# Antibody variants against a bacterial FeoA domain-containing protein

The target, a bacterial FeoA domain-containing protein: MPLTKLETGGKARIAELSGERRYLSRITSIGLNVGCEIEMMQNVKSCPLLVYGRDTMIALNRAESDHILVEVL

The starting antibody Fv, numbered sequentially along each chain: VH: EVQLVQSGAEVKKPGASVKVSCKASGYTSANYVIHWVRQAPGQGLEWIGYIAPKYNKGTYRRKFQGRVTMTADTSTSTVYMELSSLRSEDTAVYYCARLPEYESGLAYWGQGTLVTVSS VL: DVQVTQSPSSLSASVGDRVTITCRSSQSLQYEFGGDALSWYLHKPGKAPQLLIYEASSRASGVPDRFSGSGSGTDFTLTISSLQPEDFATYYCQQGFALPFTFGQGTKVEIK

Here is the predicted structure of the unmutated complex.
Amino acid sequence: MPLTKLETGGKARIAELSGERRYLSRITSIGLNVGCEIEMMQNVKSCPLLVYGRDTMIALNRAESDHILVEVL
Amino acid sequence: EVQLVQSGAEVKKPGASVKVSCKASGYTSANYVIHWVRQAPGQGLEWIGYIAPKYNKGTYRRKFQGRVTMTADTSTSTVYMELSSLRSEDTAVYYCARLPEYESGLAYWGQGTLVTVSS
Amino acid sequence: DVQVTQSPSSLSASVGDRVTITCRSSQSLQYEFGGDALSWYLHKPGKAPQLLIYEASSRASGVPDRFSGSGSGTDFTLTISSLQPEDFATYYCQQGFALPFTFGQGTKVEIK
């Protein structure tokens, strides 16, 4: 499912990355690769996503995050 | 308007447990985690952990692991923090708090609940 | 854990004074895609903490202009440009970059 559908408090693993090449390069460079486990810390409409992964809080653009597919844990 | 209203002060003996409630209003409680922070007399602020109400699941700071349990009742928009095996150093004001709609910073706080642990 | 350390531990000042409090983090608080995960709070006895500054420099809603935050990375500053009687309080910085969230030890500001 798209990361944007993961509700606040949900835990998931990144299953697939697609979309714009520069965005994917930035995402993978901070360690958000396929297999990475994350927790959704805040998912509120019209706001950026706030996720916890790779031992840090990460703020993600909602539109671009539709291309991050996750497997709910 | 966002409000967090906590239960009243408690007096406990060492070894007992305390359960503090935090009732949310003015927003959809399932959409936000609730953090718990305490302040012992003469001390600074100490983060305890958070609960994700939708999943009824808490994540706790290591020093509280095994003594704290956080739960949620989404039908009443209420979360709870229970601290067991109380010691005198657990005497503190306990706060529930929530992030705003974006990034960091605890913008919304409950009024605080004084828990006194004395023999 | 990420440690944040404030300076000074306490200070005395007069109404109208410019007050500066510093916060130093044991590691960078800068997000990969944004600002710095550093917040400042005001705390008075018997009341809940009040968020003053988030993301190092953004003023929270309803907070007067005399409060400002600056800095990035590991070094941060809260400034009160003209101290008012209601600003007597203890101030805390807090990092929100990594769990557990951690607070500075506090700076008690006393009005002379």

Every structure and binding outcome here is a computed prediction, and nothing is measured.

## Heavy-chain CDR-H2

Suppose heavy-chain A52Q is introduced into the starting design, our first incumbent. What happens to binding? It probably weakens sharply. A52 only grazes target G9, and with glutamine the complex cannot be modelled reliably. There may be too little room beside this strand for a longer side chain.

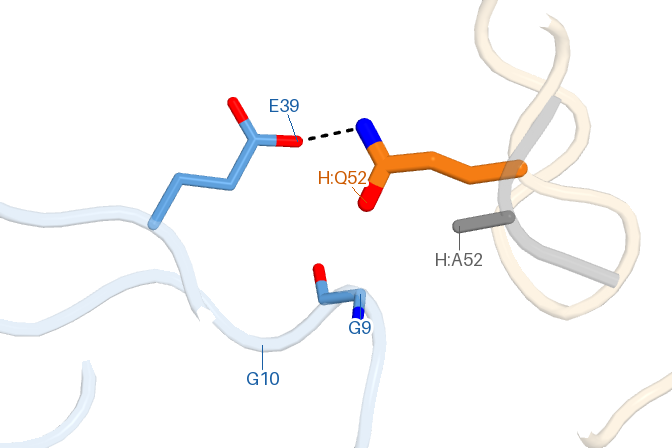
Heavy-chain A52Q with target G9, G10 and E39, showing the old side chain in gray, the new one in orange and target residues in blue. Here and below, any dashes link polar atoms that lie close in one sampled model; the text goes by what most predictions agree on, which may be fewer bonds.

Should the heavy-chain Y55M variant bind worse than the incumbent? Yes, it is predicted to bind far worse. Y55 lies against target G9 and G10, whereas the variant has no dependable binding arrangement. Glycines leave the backbone exposed, and a flat ring plausibly covers it better than flexible methionine.

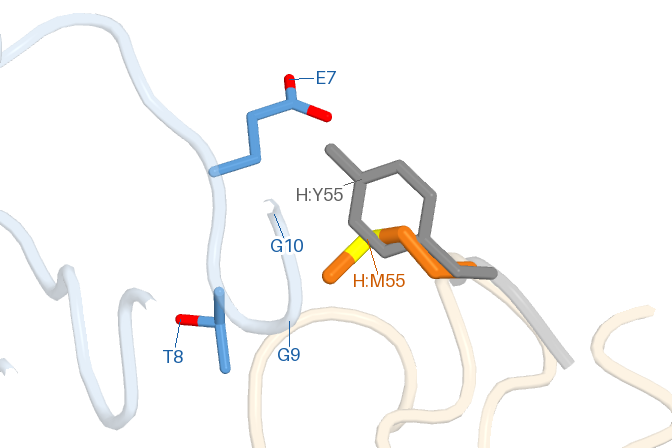
Heavy-chain Y55M, laid onto the earlier design's pose, with target E7, T8, G9 and G10.

What happens to binding with heavy-chain Y50W and Y55N together? It likely goes down. Y50 hydrogen-bonds to target E39 and rests against E39 and M41. Tryptophan lacks its hydroxyl, while asparagine removes the ring over the target's glycines. The variant's placement is uncertain, and either replacement could be responsible.

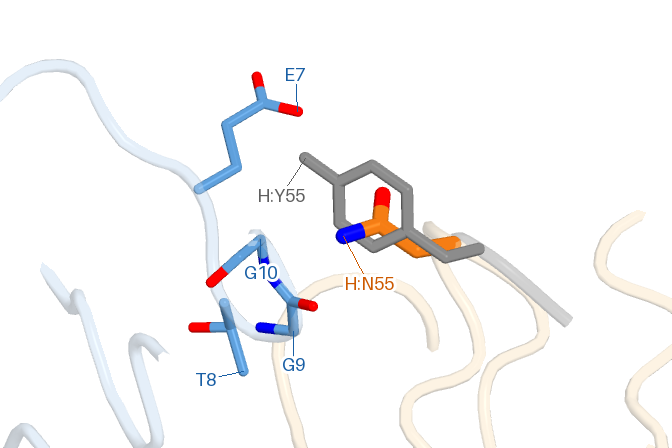
Heavy-chain Y55N, laid onto the earlier design's pose, with target E7, T8, G9 and G10.

## Contacts with the target's helix and strands

If light-chain F33V is introduced, how does binding respond? It probably weakens. F33, in CDR-L1, nestles against target R26 and I27 on a helix and L60 on a strand. Valine is also hydrophobic but may be too short to span them, though no trustworthy model shows where it sits.

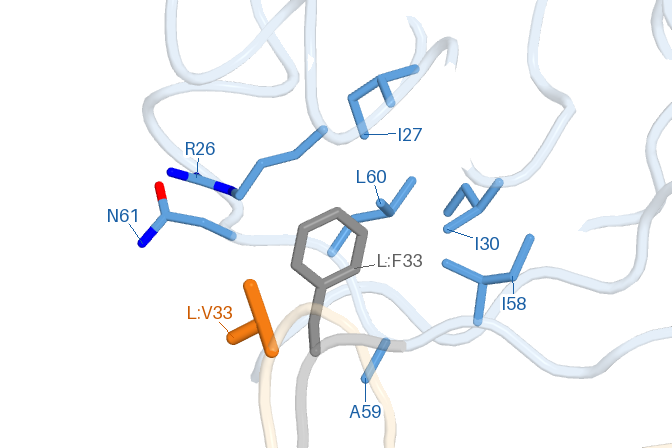
Light-chain F33V with target R26, I27, I30, I58, A59, L60 and N61.

Would a variant combining heavy-chain K54L and T59I with light-chain G96A bind worse than the incumbent? Yes, much worse, according to the prediction. K54 forms a salt bridge with target E7, which leucine cannot make. T59 and G96 only brush target E39 and M57, respectively, so added bulk might crowd them. Without a reliable structure or separate variants, these explanations cannot be told apart.

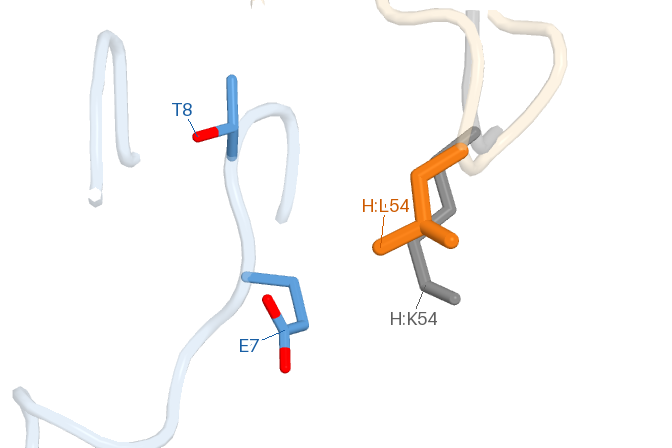
Heavy-chain K54L with target E7 and T8.

What happens to binding in the heavy-chain V33A variant? It likely drops steeply. V33, in CDR-H1, only lightly touches target T8 and M41, and the variant finds no convincing fit. Such slight contacts do not explain so large a loss. The starting design remains the incumbent.

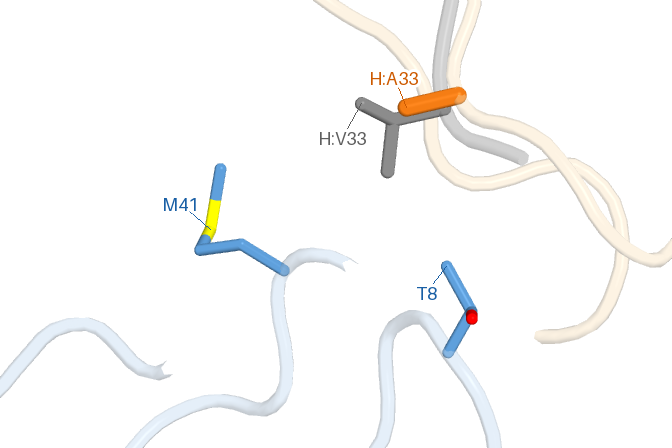
Heavy-chain V33A, laid onto the earlier design's pose, with target T8 and M41.

## Around target M41, L50 and M57

Suppose light-chain L99F is introduced. What happens to binding? It likely improves greatly, and this variant becomes the incumbent. In CDR-L3, leucine contacts target Y52 and makes a backbone hydrogen bond to it. Phenylalanine keeps both interactions and also reaches target M41 and M57, while heavy-chain V33 now packs against M41. The broader ring seems to fill this hydrophobic patch more completely.

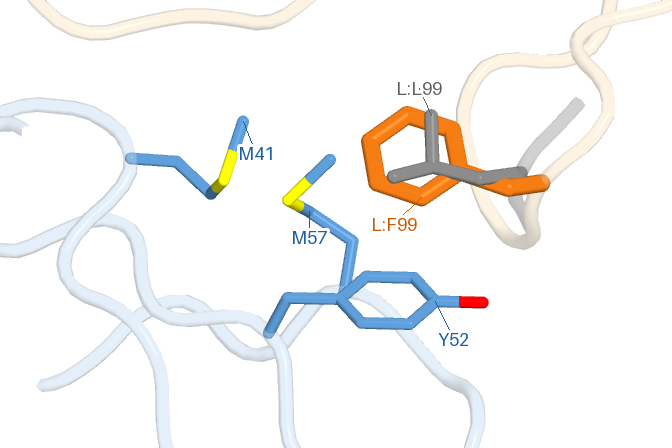
Light-chain L99F with target M41, Y52 and M57.

Should heavy-chain S104F bind worse than this new incumbent? No, it is expected to bind about the same, and it is not kept. Serine at this CDR-H3 position has no lasting contact, while phenylalanine meets target L50. An added contact does not necessarily improve a design.

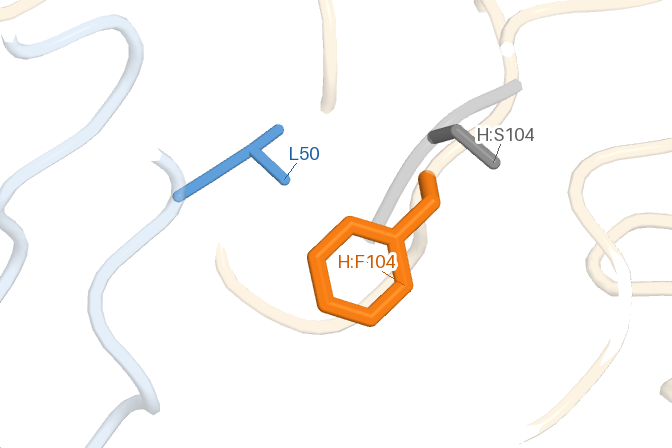
Heavy-chain S104F with target L50.

What do light-chain E32D and F99I together do to binding? They likely lower it. Isoleucine retains the interactions with target Y52 but loses M41 and M57. Aspartate, in CDR-L1, still touches target I30 but trades a salt bridge with R26 for one with R54. Light-chain F33 gains target I30, yet the heavy chain loses contacts with target Q42 and M41. This fits a preference for a ring at light-chain position 99, although E32D may contribute.

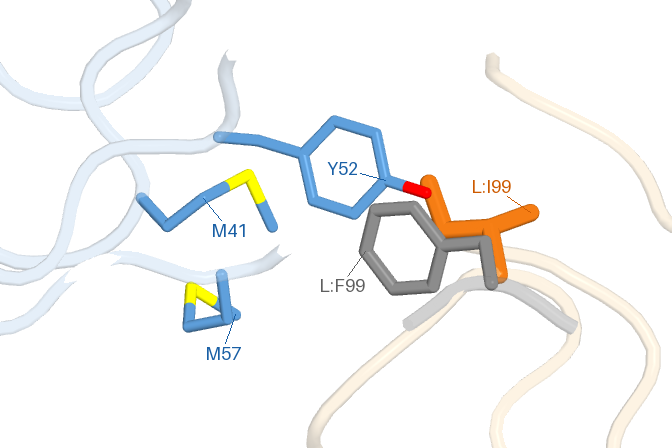
Light-chain F99I with target M41, Y52 and M57.

Suppose heavy-chain A30T and S104F arrive with light-chain A37L. How does binding change? It likely improves, and all three are carried forward. Light-chain L37 reaches target M57, where alanine had no steady contact. Heavy-chain F104 again meets target L50, and T30, like alanine, just skims target T8. Since S104F alone changes little, the leucine is a plausible contributor, but no variant isolates it.

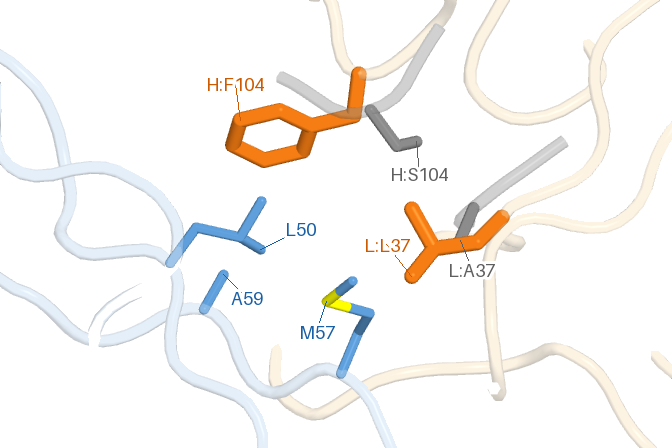
Heavy-chain S104F and light-chain A37L with target L50, M57 and A59.

## Heavy-chain loops near target Q42

Would heavy-chain P100H bind worse than the incumbent? No, it is predicted to bind better, and it is kept. Both residues make a backbone hydrogen bond to target Q42. Elsewhere in CDR-H3, F104 gains target P48 while Y102 loses target C47, suggesting that histidine acts indirectly through the shape of the loop.

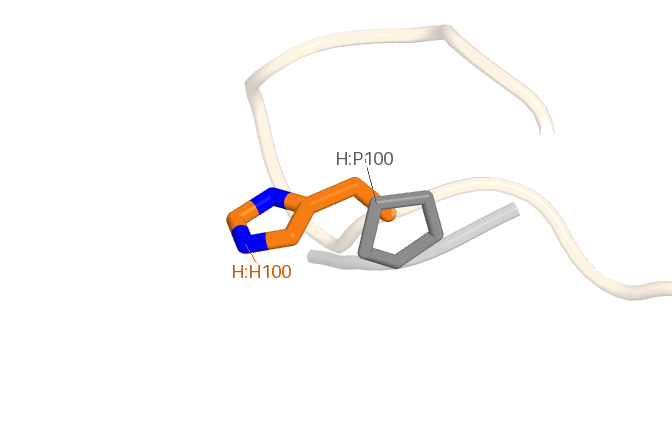
Heavy-chain P100H, with no target residue close enough to be drawn.

What happens to binding with heavy-chain H100Q? It likely goes down, so histidine stays. The bond to target Q42 persists, but heavy-chain F104 exchanges target P48 for M57, and heavy-chain Y102 regains target C47. Simply removing proline's rigidity appears insufficient, and histidine may position the loop in a way glutamine does not.

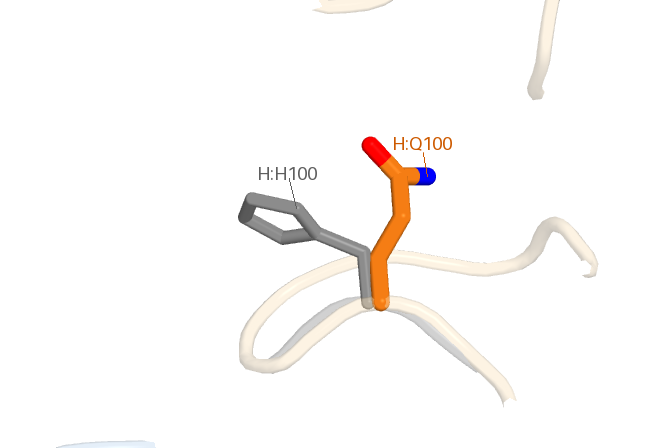
Heavy-chain H100Q, with no target residue close enough to be drawn.

If heavy-chain Y32M and H100D are introduced together, what becomes of binding? It probably weakens greatly. Y32, in CDR-H1, lies against target Q42 and V44, whereas methionine keeps only Q42. D100 preserves the backbone bond, but heavy-chain F104 again loses target P48. Both losses of packing may matter, and their shares are unknown.

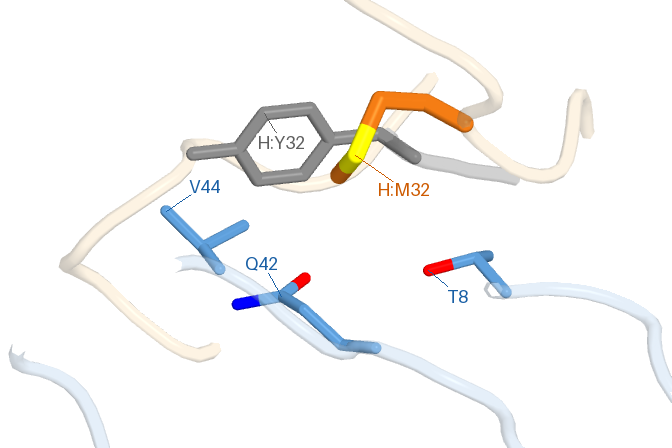
Heavy-chain Y32M with target T8, Q42 and V44.

## The CDR-H1, CDR-H2 and CDR-L1 surfaces

Should heavy-chain K57S with light-chain Y31M bind worse than the incumbent? No, the pair is expected to bind better, and both are kept. K57 sits near target K11, so serine, which merely grazes target G9, may relieve repulsion between positive charges. M31 contacts target A59 just as tyrosine does. Heavy-chain Y55 and Y102 also pick up target T8 and C47, respectively, and light-chain E32 adds a backbone hydrogen bond to target R26. Neither replacement can take the credit alone.

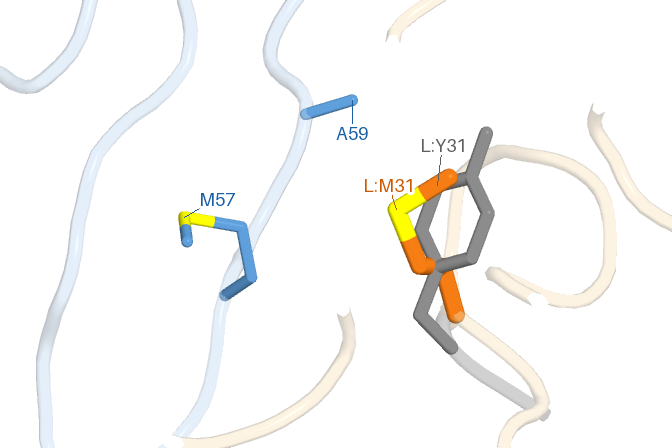
Light-chain Y31M with target M57 and A59.

What happens to binding in the heavy-chain N31Q variant? It likely stays put, and the incumbent stands. Both CDR-H1 residues make a backbone hydrogen bond to target T8, so the longer amide appears to add nothing.

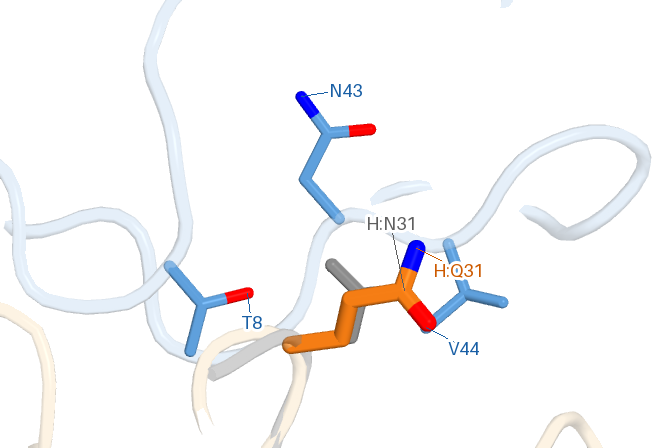
Heavy-chain N31Q with target T8, N43 and V44.

Suppose heavy-chain Y50G is introduced. How does binding fare? It probably falls sharply. Glycine has neither a hydroxyl to offer target E39 nor a ring to lay against E39 and M41. The complex can no longer be modelled with confidence, suggesting that this tyrosine helps anchor CDR-H2.

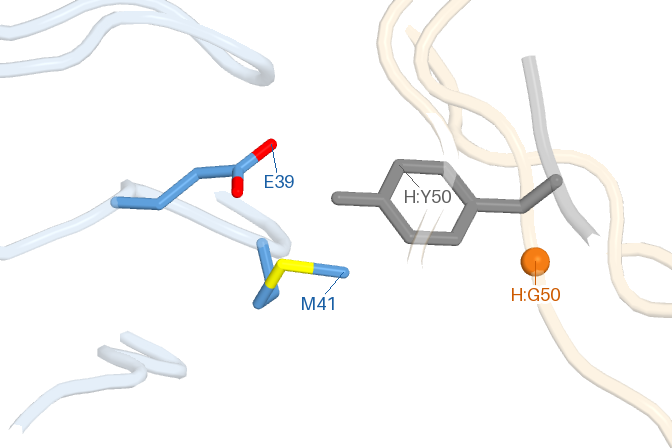
Heavy-chain Y50G with target E39 and M41.

## The whole interface

The best design carries heavy-chain A30T, K57S, P100H and S104F with light-chain Y31M, A37L and L99F. It is predicted to bind far better than the start, with a confidently modelled interface.

Its sequence: VH: EVQLVQSGAEVKKPGASVKVSCKASGYTSTNYVIHWVRQAPGQGLEWIGYIAPKYNSGTYRRKFQGRVTMTADTSTSTVYMELSSLRSEDTAVYYCARLHEYEFGLAYWGQGTLVTVSS VL: DVQVTQSPSSLSASVGDRVTITCRSSQSLQMEFGGDLLSWYLHKPGKAPQLLIYEASSRASGVPDRFSGSGSGTDFTLTISSLQPEDFATYYCQQGFAFPFTFGQGTKVEIK

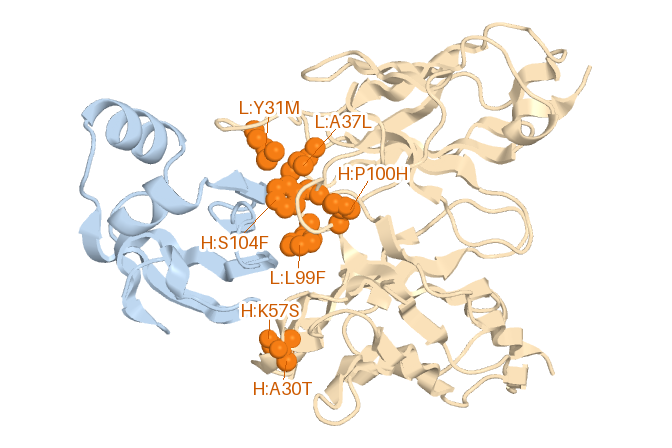
The final complex, with the target in pale blue, the binder in pale orange and side chains that differ from the start as orange spheres.

On the light chain, the predictions favor broad hydrophobic coverage. The clearest preferences are phenylalanine at 99, spanning target M41, Y52 and M57, and at 33, against the target's helix and L60. Light-chain L37 and F101 also touch target M57, while light-chain F97 hydrogen-bonds to its backbone and acidic light-chain E32 pairs with target R26.

On the heavy chain, they favor tyrosine at 50 against target E39 and M41, tyrosine at 55 over the target's glycines, small alanine at 52, valine at 33 and histidine at 100. Combined replacements give more tentative support to heavy-chain Y32 by target Q42 and V44, F104 by target P48 and L50, a positive residue at 54 facing target E7, and a neutral one at 57 near target K11.

The predictions argue against removing the anchoring rings, crowding heavy-chain 52 or trimming heavy-chain 33, even though the latter two positions make little contact at the start.